# Fitting a minibinder to a MarR family regulator

This site posed a problem of mixed chemistry. Its valines, leucines and alanines offered nonpolar surface to bury, but beside them lay acidic side chains and backbone groups that give up their water reluctantly. A binder had to cover the first while finding partners for the second.

The target was a MarR family transcriptional regulator from Actinomycetota. All structures and outcomes here were computed rather than measured, so they may be mistaken.

Target sequence: MYSVWLTAQQQQVWRKYLAATSLLQTAMHRQLQQDCELSLADYDVLVALSERGEQRVNELADTLGWEQSRLSHQIRRMRGRGLVQRRDSGDDRRGASVSLTDGGRTTLEKAAAGHVELVRTTVFEGLSPTQLEAFGEVLDAMLGRLAG

Starting minibinder, 74 residues: MLTEREQLRFFATEEALLRYIQSARQELAESGGDSARARRARRRLRRLRRRLRDLYERYLGPDPDKALAAVERD

The binder presented two helices to the target. A script chose the replacements, all in the binder, and each trial was built on the running best and compared with it.

## The two helices and the target's polar edge

Trial 1 was Phe11Leu + Arg44Tyr. Phe11, on helix 1, lay against the target's His115, Val116 and Val119. Arg44, on helix 2, hydrogen-bonded to the target's backbone at Asp62, Thr63 and Leu64. Introduced together, the replacements compromised predicted affinity, and the starting design stayed. Leu11 reached only Val116, while Tyr44 kept the backbone bond only at Leu64. Either loss could have been responsible.

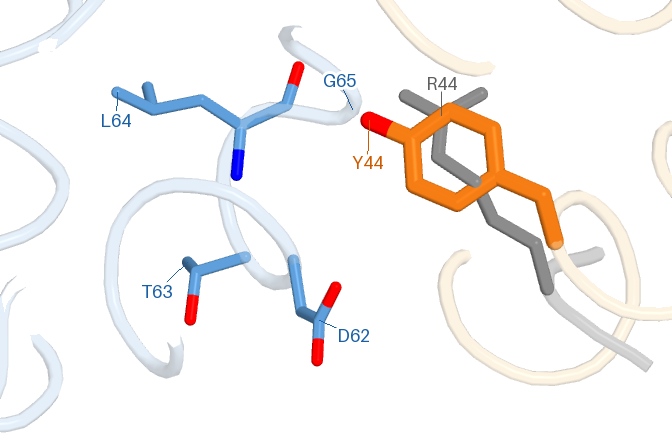
Arg44Tyr near the target's Asp62, Thr63, Leu64 and Gly65, with the old side chain gray, the new one orange and target residues blue. These views use one predicted model apiece and draw its polar contacts as dashes; the text goes by what most predictions agree on, which may be fewer bonds.

Trial 2 was Arg51Tyr. This helix 2 arginine formed a salt bridge with the target's Glu51, hydrogen-bonded to Thr63 and sat against the like-charged Arg52. Grafting tyrosine there greatly loosened the modelled grip, and it was dropped. No reliable bound arrangement emerged, so we can only infer that its long, rigid side chain fitted this polar spot poorly.

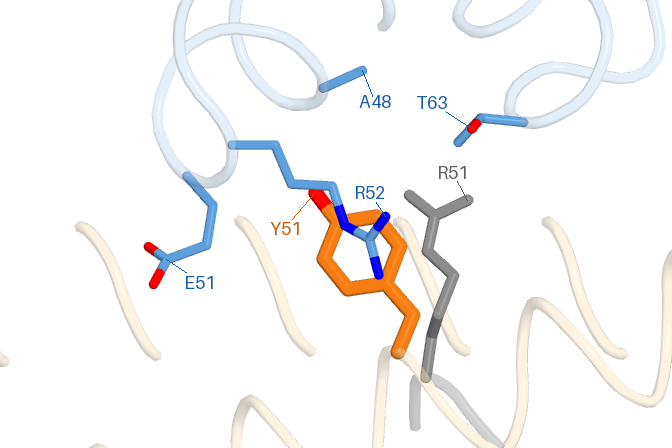
Arg51Tyr near the target's Ala48, Glu51, Arg52 and Thr63.

## The inner faces of the helices

Trial 3 was Ala12Ile. On helix 1, Ala12 only grazed the target's Tyr43, Val47 and Ala112. The binder carrying isoleucine outperformed the running best in predicted binding and took its place. Ile12 nestled against the target's Val47, Leu108 and Ala112, although the binder's Phe11 and Tyr20 lost some packing. The larger side chain probably filled a nonpolar space that a methyl group had left open.

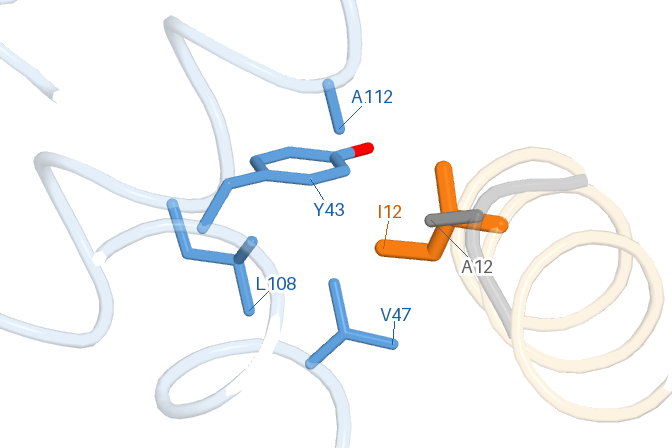
Ala12Ile among the target's Tyr43, Val47, Leu108 and Ala112.

Trial 4 was Tyr20Leu + Arg51Ala. Tyr20, on helix 1, hydrogen-bonded to the backbone of the target's Asp44 and rested on Thr63 and Leu64, while Arg51 still engaged Glu51, Arg52 and Thr63. In short, binding was likely much worse, and the pair was discarded. The variant had no trustworthy placement. Shrinking both side chains may have stripped too much from around the target's Thr63, though their shares could not be separated.

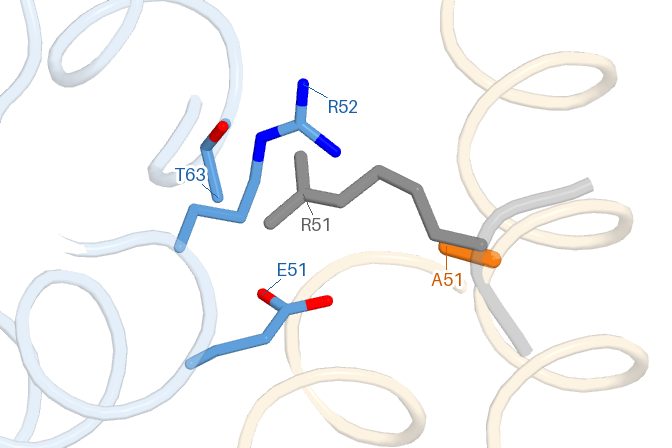
Arg51Ala near the target's Glu51, Arg52 and Thr63, with the variant laid onto the earlier design's pose.

Trial 5 was Glu15Leu + Arg44Leu. Glu15, on helix 1, hydrogen-bonded to the target's His115, and Arg44 held the backbone from Asp62 to Leu64. With both leucines introduced, computed affinity fell sharply, and neither was kept. Leu15 now touched the target's Met28 and Leu44 touched Gly65, while the binder's Tyr20 slipped off Thr63 and Leu64. Leucine side chains cannot hydrogen-bond, and the new packing apparently did not repay the losses.

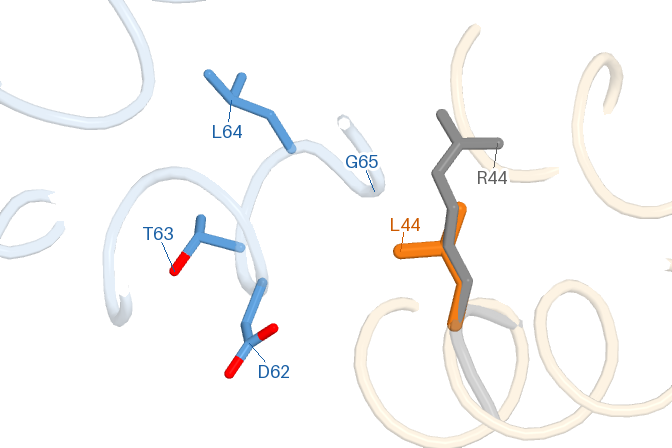
Arg44Leu near the target's Asp62, Thr63, Leu64 and Gly65, with the old binder laid onto the new pose.

## The tail and helix 1

Trial 6 was Ala70Pro, in the binder's tail loop, where alanine made no lasting target contact. Grafting it onto the running best left the predicted grip about the same, and it was not adopted. Proline also stayed clear of the target, and the loop presumably tolerated its constrained backbone.

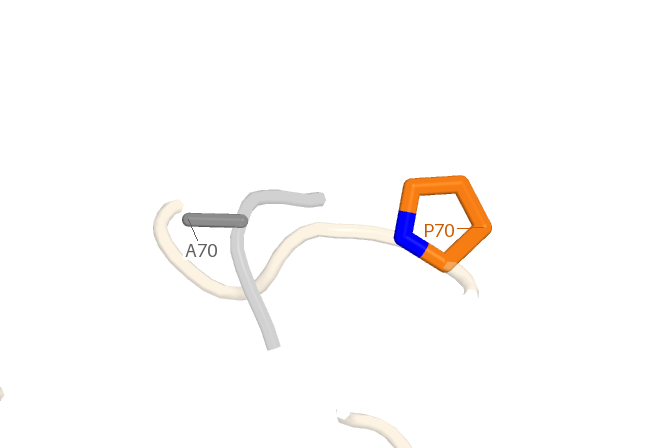
Ala70Pro, with the old binder laid onto the new pose and no target residue near enough to draw.

Trial 7 was Glu15Leu + Leu17Asn, both on helix 1. Glu15 bonded to the target's His115, and Leu17 leaned on Glu51. This binder fell far short of the running best in modelled binding and was set aside. No dependable complex was found. Glu15Leu had now featured in two large setbacks, which suggested that its hydrogen bond mattered, but it was never tested alone, and asparagine is also a poor helix former.

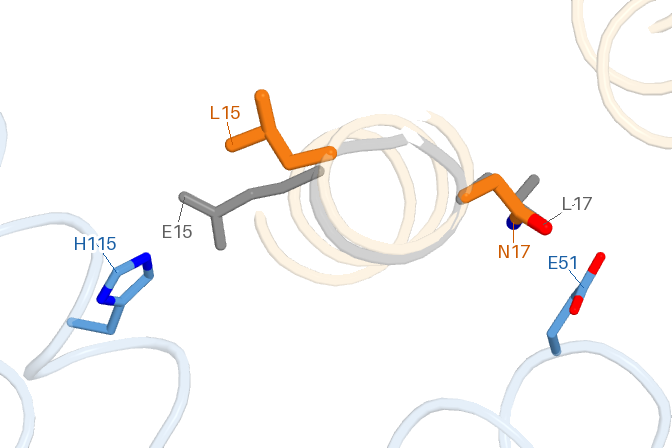
Glu15Leu + Leu17Asn near the target's His115 and Glu51, with the variant laid onto the earlier design's pose.

Trial 8 was Lys66Gln, at a tail position with no persistent target contact. The verdict was likely no change in binding, so lysine stayed. Glutamine found no partner either, and the lost charge was probably too remote to matter.

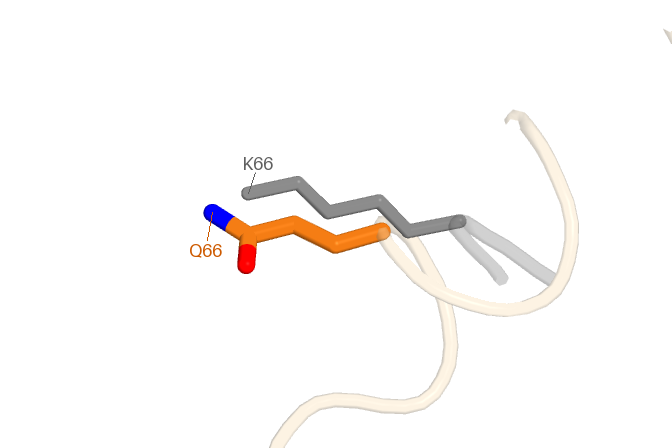
Lys66Gln, with no target residue near enough to draw.

## Along helix 1 and across to helix 2

Trial 9 was Thr13His + Ala16Gly. Thr13 rested on the target's Glu51, and Ala16 just brushed Val47. Introduced into the binder, the pair improved predicted affinity and became the running best. His13 packed against the target's Ser50 and Glu51, hydrogen-bonding to Ser50 and to the backbone of Glu51, while Gly16 made no steady contact. Histidine's polar ring offers a plausible explanation, but glycine may have made room, and neither was tried separately.

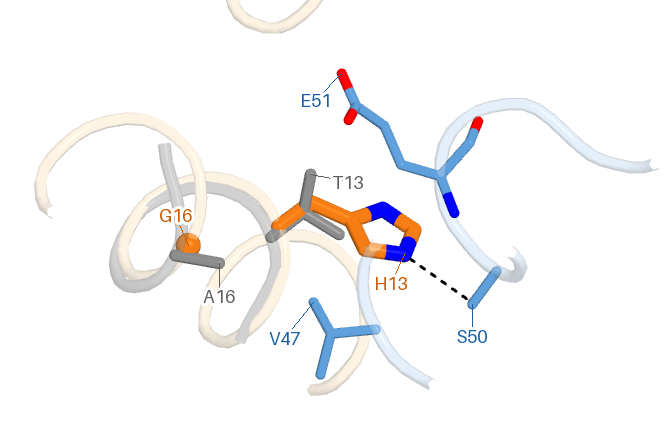
Thr13His + Ala16Gly near the target's Val47, Ser50 and Glu51.

Trial 10 was Gln26Arg, farther along helix 1, where glutamine did not engage the target. Grafting in arginine left the computed grip essentially unchanged, and it was not retained. Arginine stayed out of contact too, so its charge presumably had little to act on.

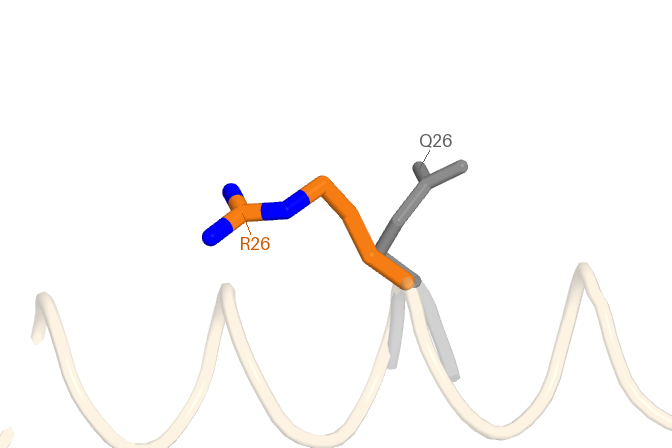
Gln26Arg, with no target residue near enough to draw.

Trial 11 was Arg47Ala + Pro64Val. The binder's Arg47, on helix 2, formed a salt bridge with the target's Asp62, whereas Pro64 lay in a loop away from the interface. This variant matched the running best in predicted binding without displacing it. Neither new residue held on to the target. The bridge seemed dispensable, perhaps because exposed ion pairs gain little over the same charges in water.

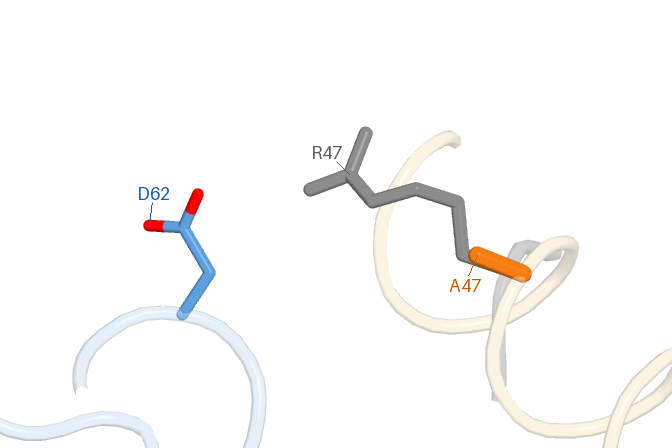
Arg47Ala near the target's Asp62.

Trial 12 was Leu8Val. Early in helix 1, Leu8 covered the target's Ala112, Ala113 and Val116. Briefly, no real change in binding was expected, and leucine remained. Val8 kept Ala112 and Val116, and the binder's Phe11 regained the target's His115 and Val119, while Arg44 lost its bond to Leu64. These small gains and losses may have cancelled.

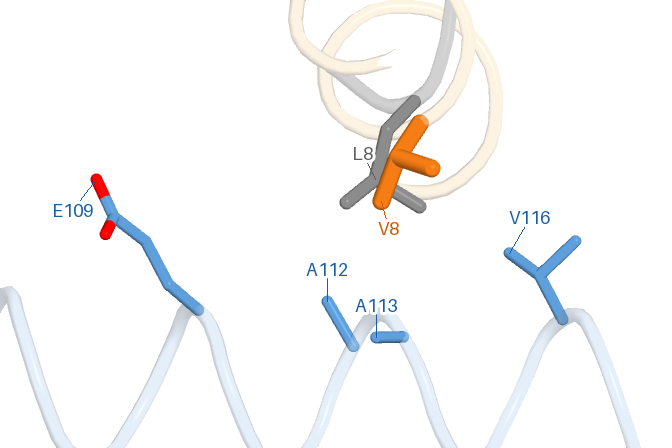
Leu8Val near the target's Glu109, Ala112, Ala113 and Val116.

## Around the target's Thr63 and out to the tail

Trial 13 was Tyr20Lys + Arg44Glu. Tyr20 lay on the target's Thr63 and Leu64, and Arg44 bonded to the backbone there and at Asp62. Introduced together, they severely compromised predicted affinity and were rejected. The binder could not be placed with confidence. Either could have done the harm: lysine removed an aromatic face, and glutamate cannot donate hydrogen bonds to backbone carbonyls and may have repelled the target's Asp62.

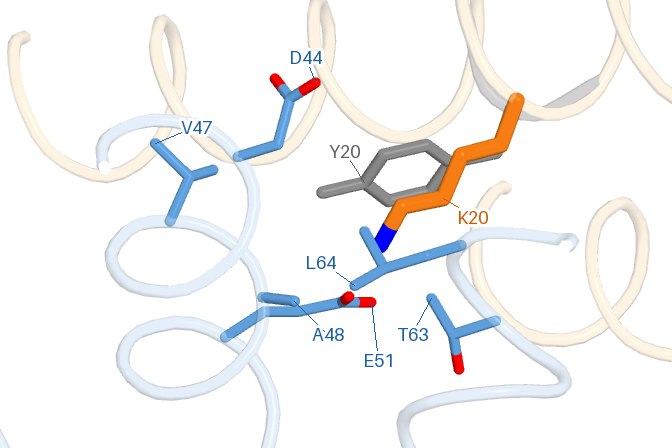
Tyr20Lys near the target's Asp44, Val47, Ala48, Glu51, Thr63 and Leu64, with the variant laid onto the earlier design's pose.

Trial 14 was Tyr20Trp + Ala70Pro. Tyr20 still touched the target's Thr63 and Leu64, and Ala70 had no regular partner. Grafting these on tightened the modelled grip, and both were carried forward. Trp20 kept those contacts and extended to the target's Val47 and Ala48, while Pro70 stayed uninvolved. Since Ala70Pro alone had been neutral on an earlier design, the gain probably came from the broader indole ring covering more nonpolar surface.

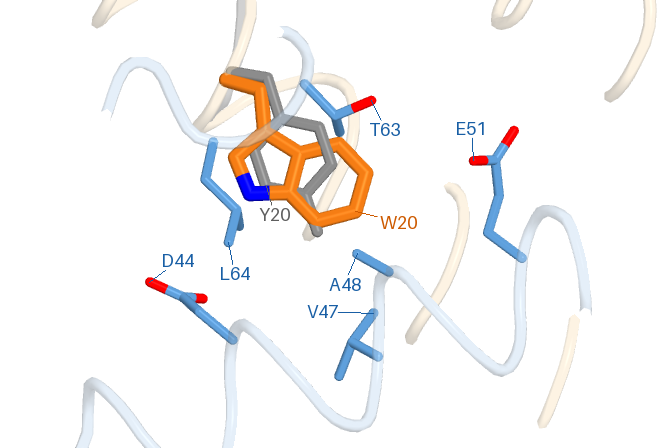
Tyr20Trp among the target's Asp44, Val47, Ala48, Glu51, Thr63 and Leu64.

Trial 15 was Leu48Pro, within helix 2, where leucine only skimmed the target's Thr63. The proline variant underperformed the running best in predicted binding and was dropped. Pro48 made no lasting contact. The binder's Arg44 lost its bonds to the target's Thr63 and Leu64, and Arg47 traded Asp62 for Glu51, coming close to the like-charged Arg52. Proline lacks the backbone NH that a helix needs, so it probably distorted the support for these arginines.

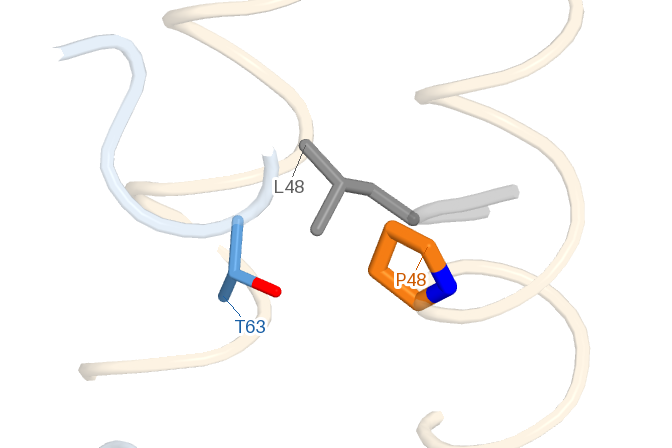
Leu48Pro near the target's Thr63.

Trial 16 was Lys66Gln + Ala69Arg, both in the tail. Lys66 was free of the target, and Ala69 scarcely reached its Leu143. The upshot was likely unchanged binding, and the running best stood. Neither new side chain settled on the target, so little seemed to be gained or lost.

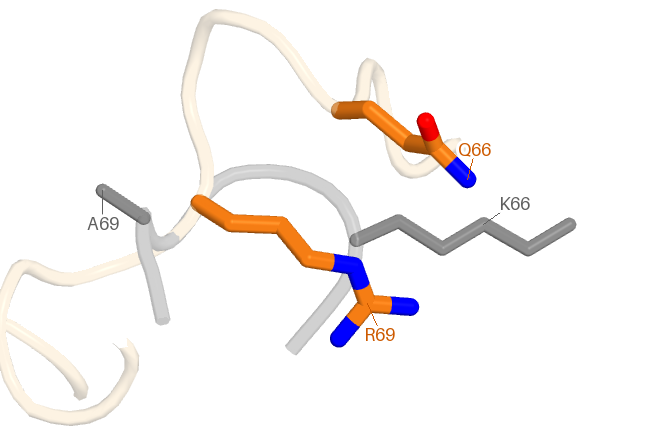
Lys66Gln + Ala69Arg, with the old binder laid onto the new pose and no target residue near enough to draw.

Trial 17 was Lys66Gln alone, again replacing a lysine without a target partner. Computed affinity was conserved, and the replacement was not kept. Gln66 remained out of contact. The binder's Phe11 picked up the target's His115, a distant shift with no evident link to the replacement.

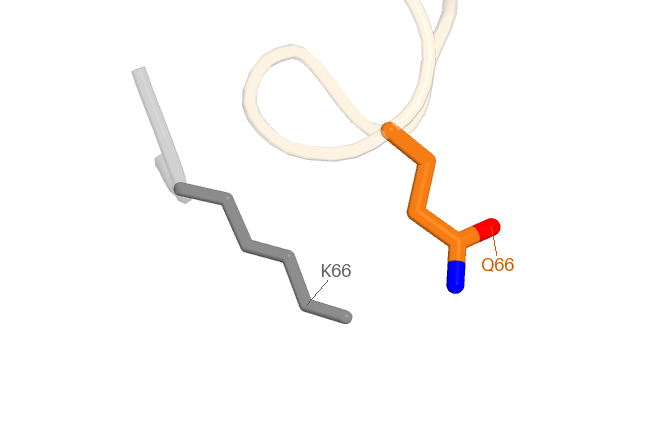
Lys66Gln, with the old binder laid onto the new pose and no target residue near enough to draw.

Trial 18 was Arg47Met + Arg51His. These arginines bridged to the target's Asp62 and Glu51, respectively, and Arg51 also engaged Arg52 and Thr63. Grafting both replacements on left the predicted grip much as it was, so the arginines stayed. Met47 packed against the target's Asp62 and Thr63, His51 hydrogen-bonded to Arg52, and the binder's Leu48 settled on Thr63. New contacts and relief from charge repulsion may have offset the lost salt bridges.

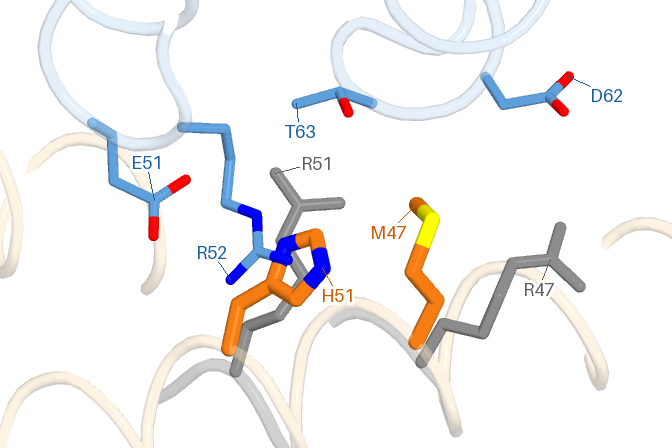
Arg47Met + Arg51His near the target's Glu51, Arg52, Asp62 and Thr63.

## The whole interface

The best design overall came from trial 14 and carried Ala12Ile + Thr13His + Ala16Gly + Tyr20Trp + Ala70Pro. It was predicted to bind far better than the starting design, with a confidently modelled interface.

Final sequence: MLTEREQLRFFIHEEGLLRWIQSARQELAESGGDSARARRARRRLRRLRRRLRDLYERYLGPDPDKALAPVERD

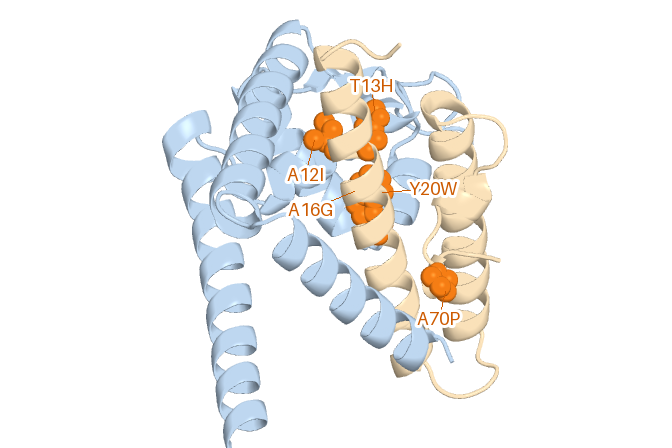
The whole final complex, with the target pale blue, the binder pale orange and side chains that differ from the start as orange spheres.

What did this target want? The predictions favored nonpolar bulk on helix 1: isoleucine at binder position 12 against the target's Leu108 and Ala112, and tryptophan at 20 across Val47, Ala48, Thr63 and Leu64. The binder's Leu8 and Phe11 covered the target's Val116, with valine an acceptable substitute at 8.

Around that packing, the predictions favored hydrogen-bonding side chains. The binder's His13, accompanied by Gly16, met the target's Ser50 and Glu51, its Glu15 met His115, and its Arg44 met the backbone from Asp62 to Leu64. The evidence for all three came from paired replacements. The helix 2 salt bridges looked negotiable: position 47 tolerated alanine, and 51 accepted histidine alongside Met47. Replacements tried at 26, 64, 66, 69 and 70 appeared to matter little.

The predictions argued against tyrosine at binder position 51 and proline at 48. Less directly, they disfavored shrinking 20 and 51 together, putting a charge at 20, or giving up Glu15 or Arg44.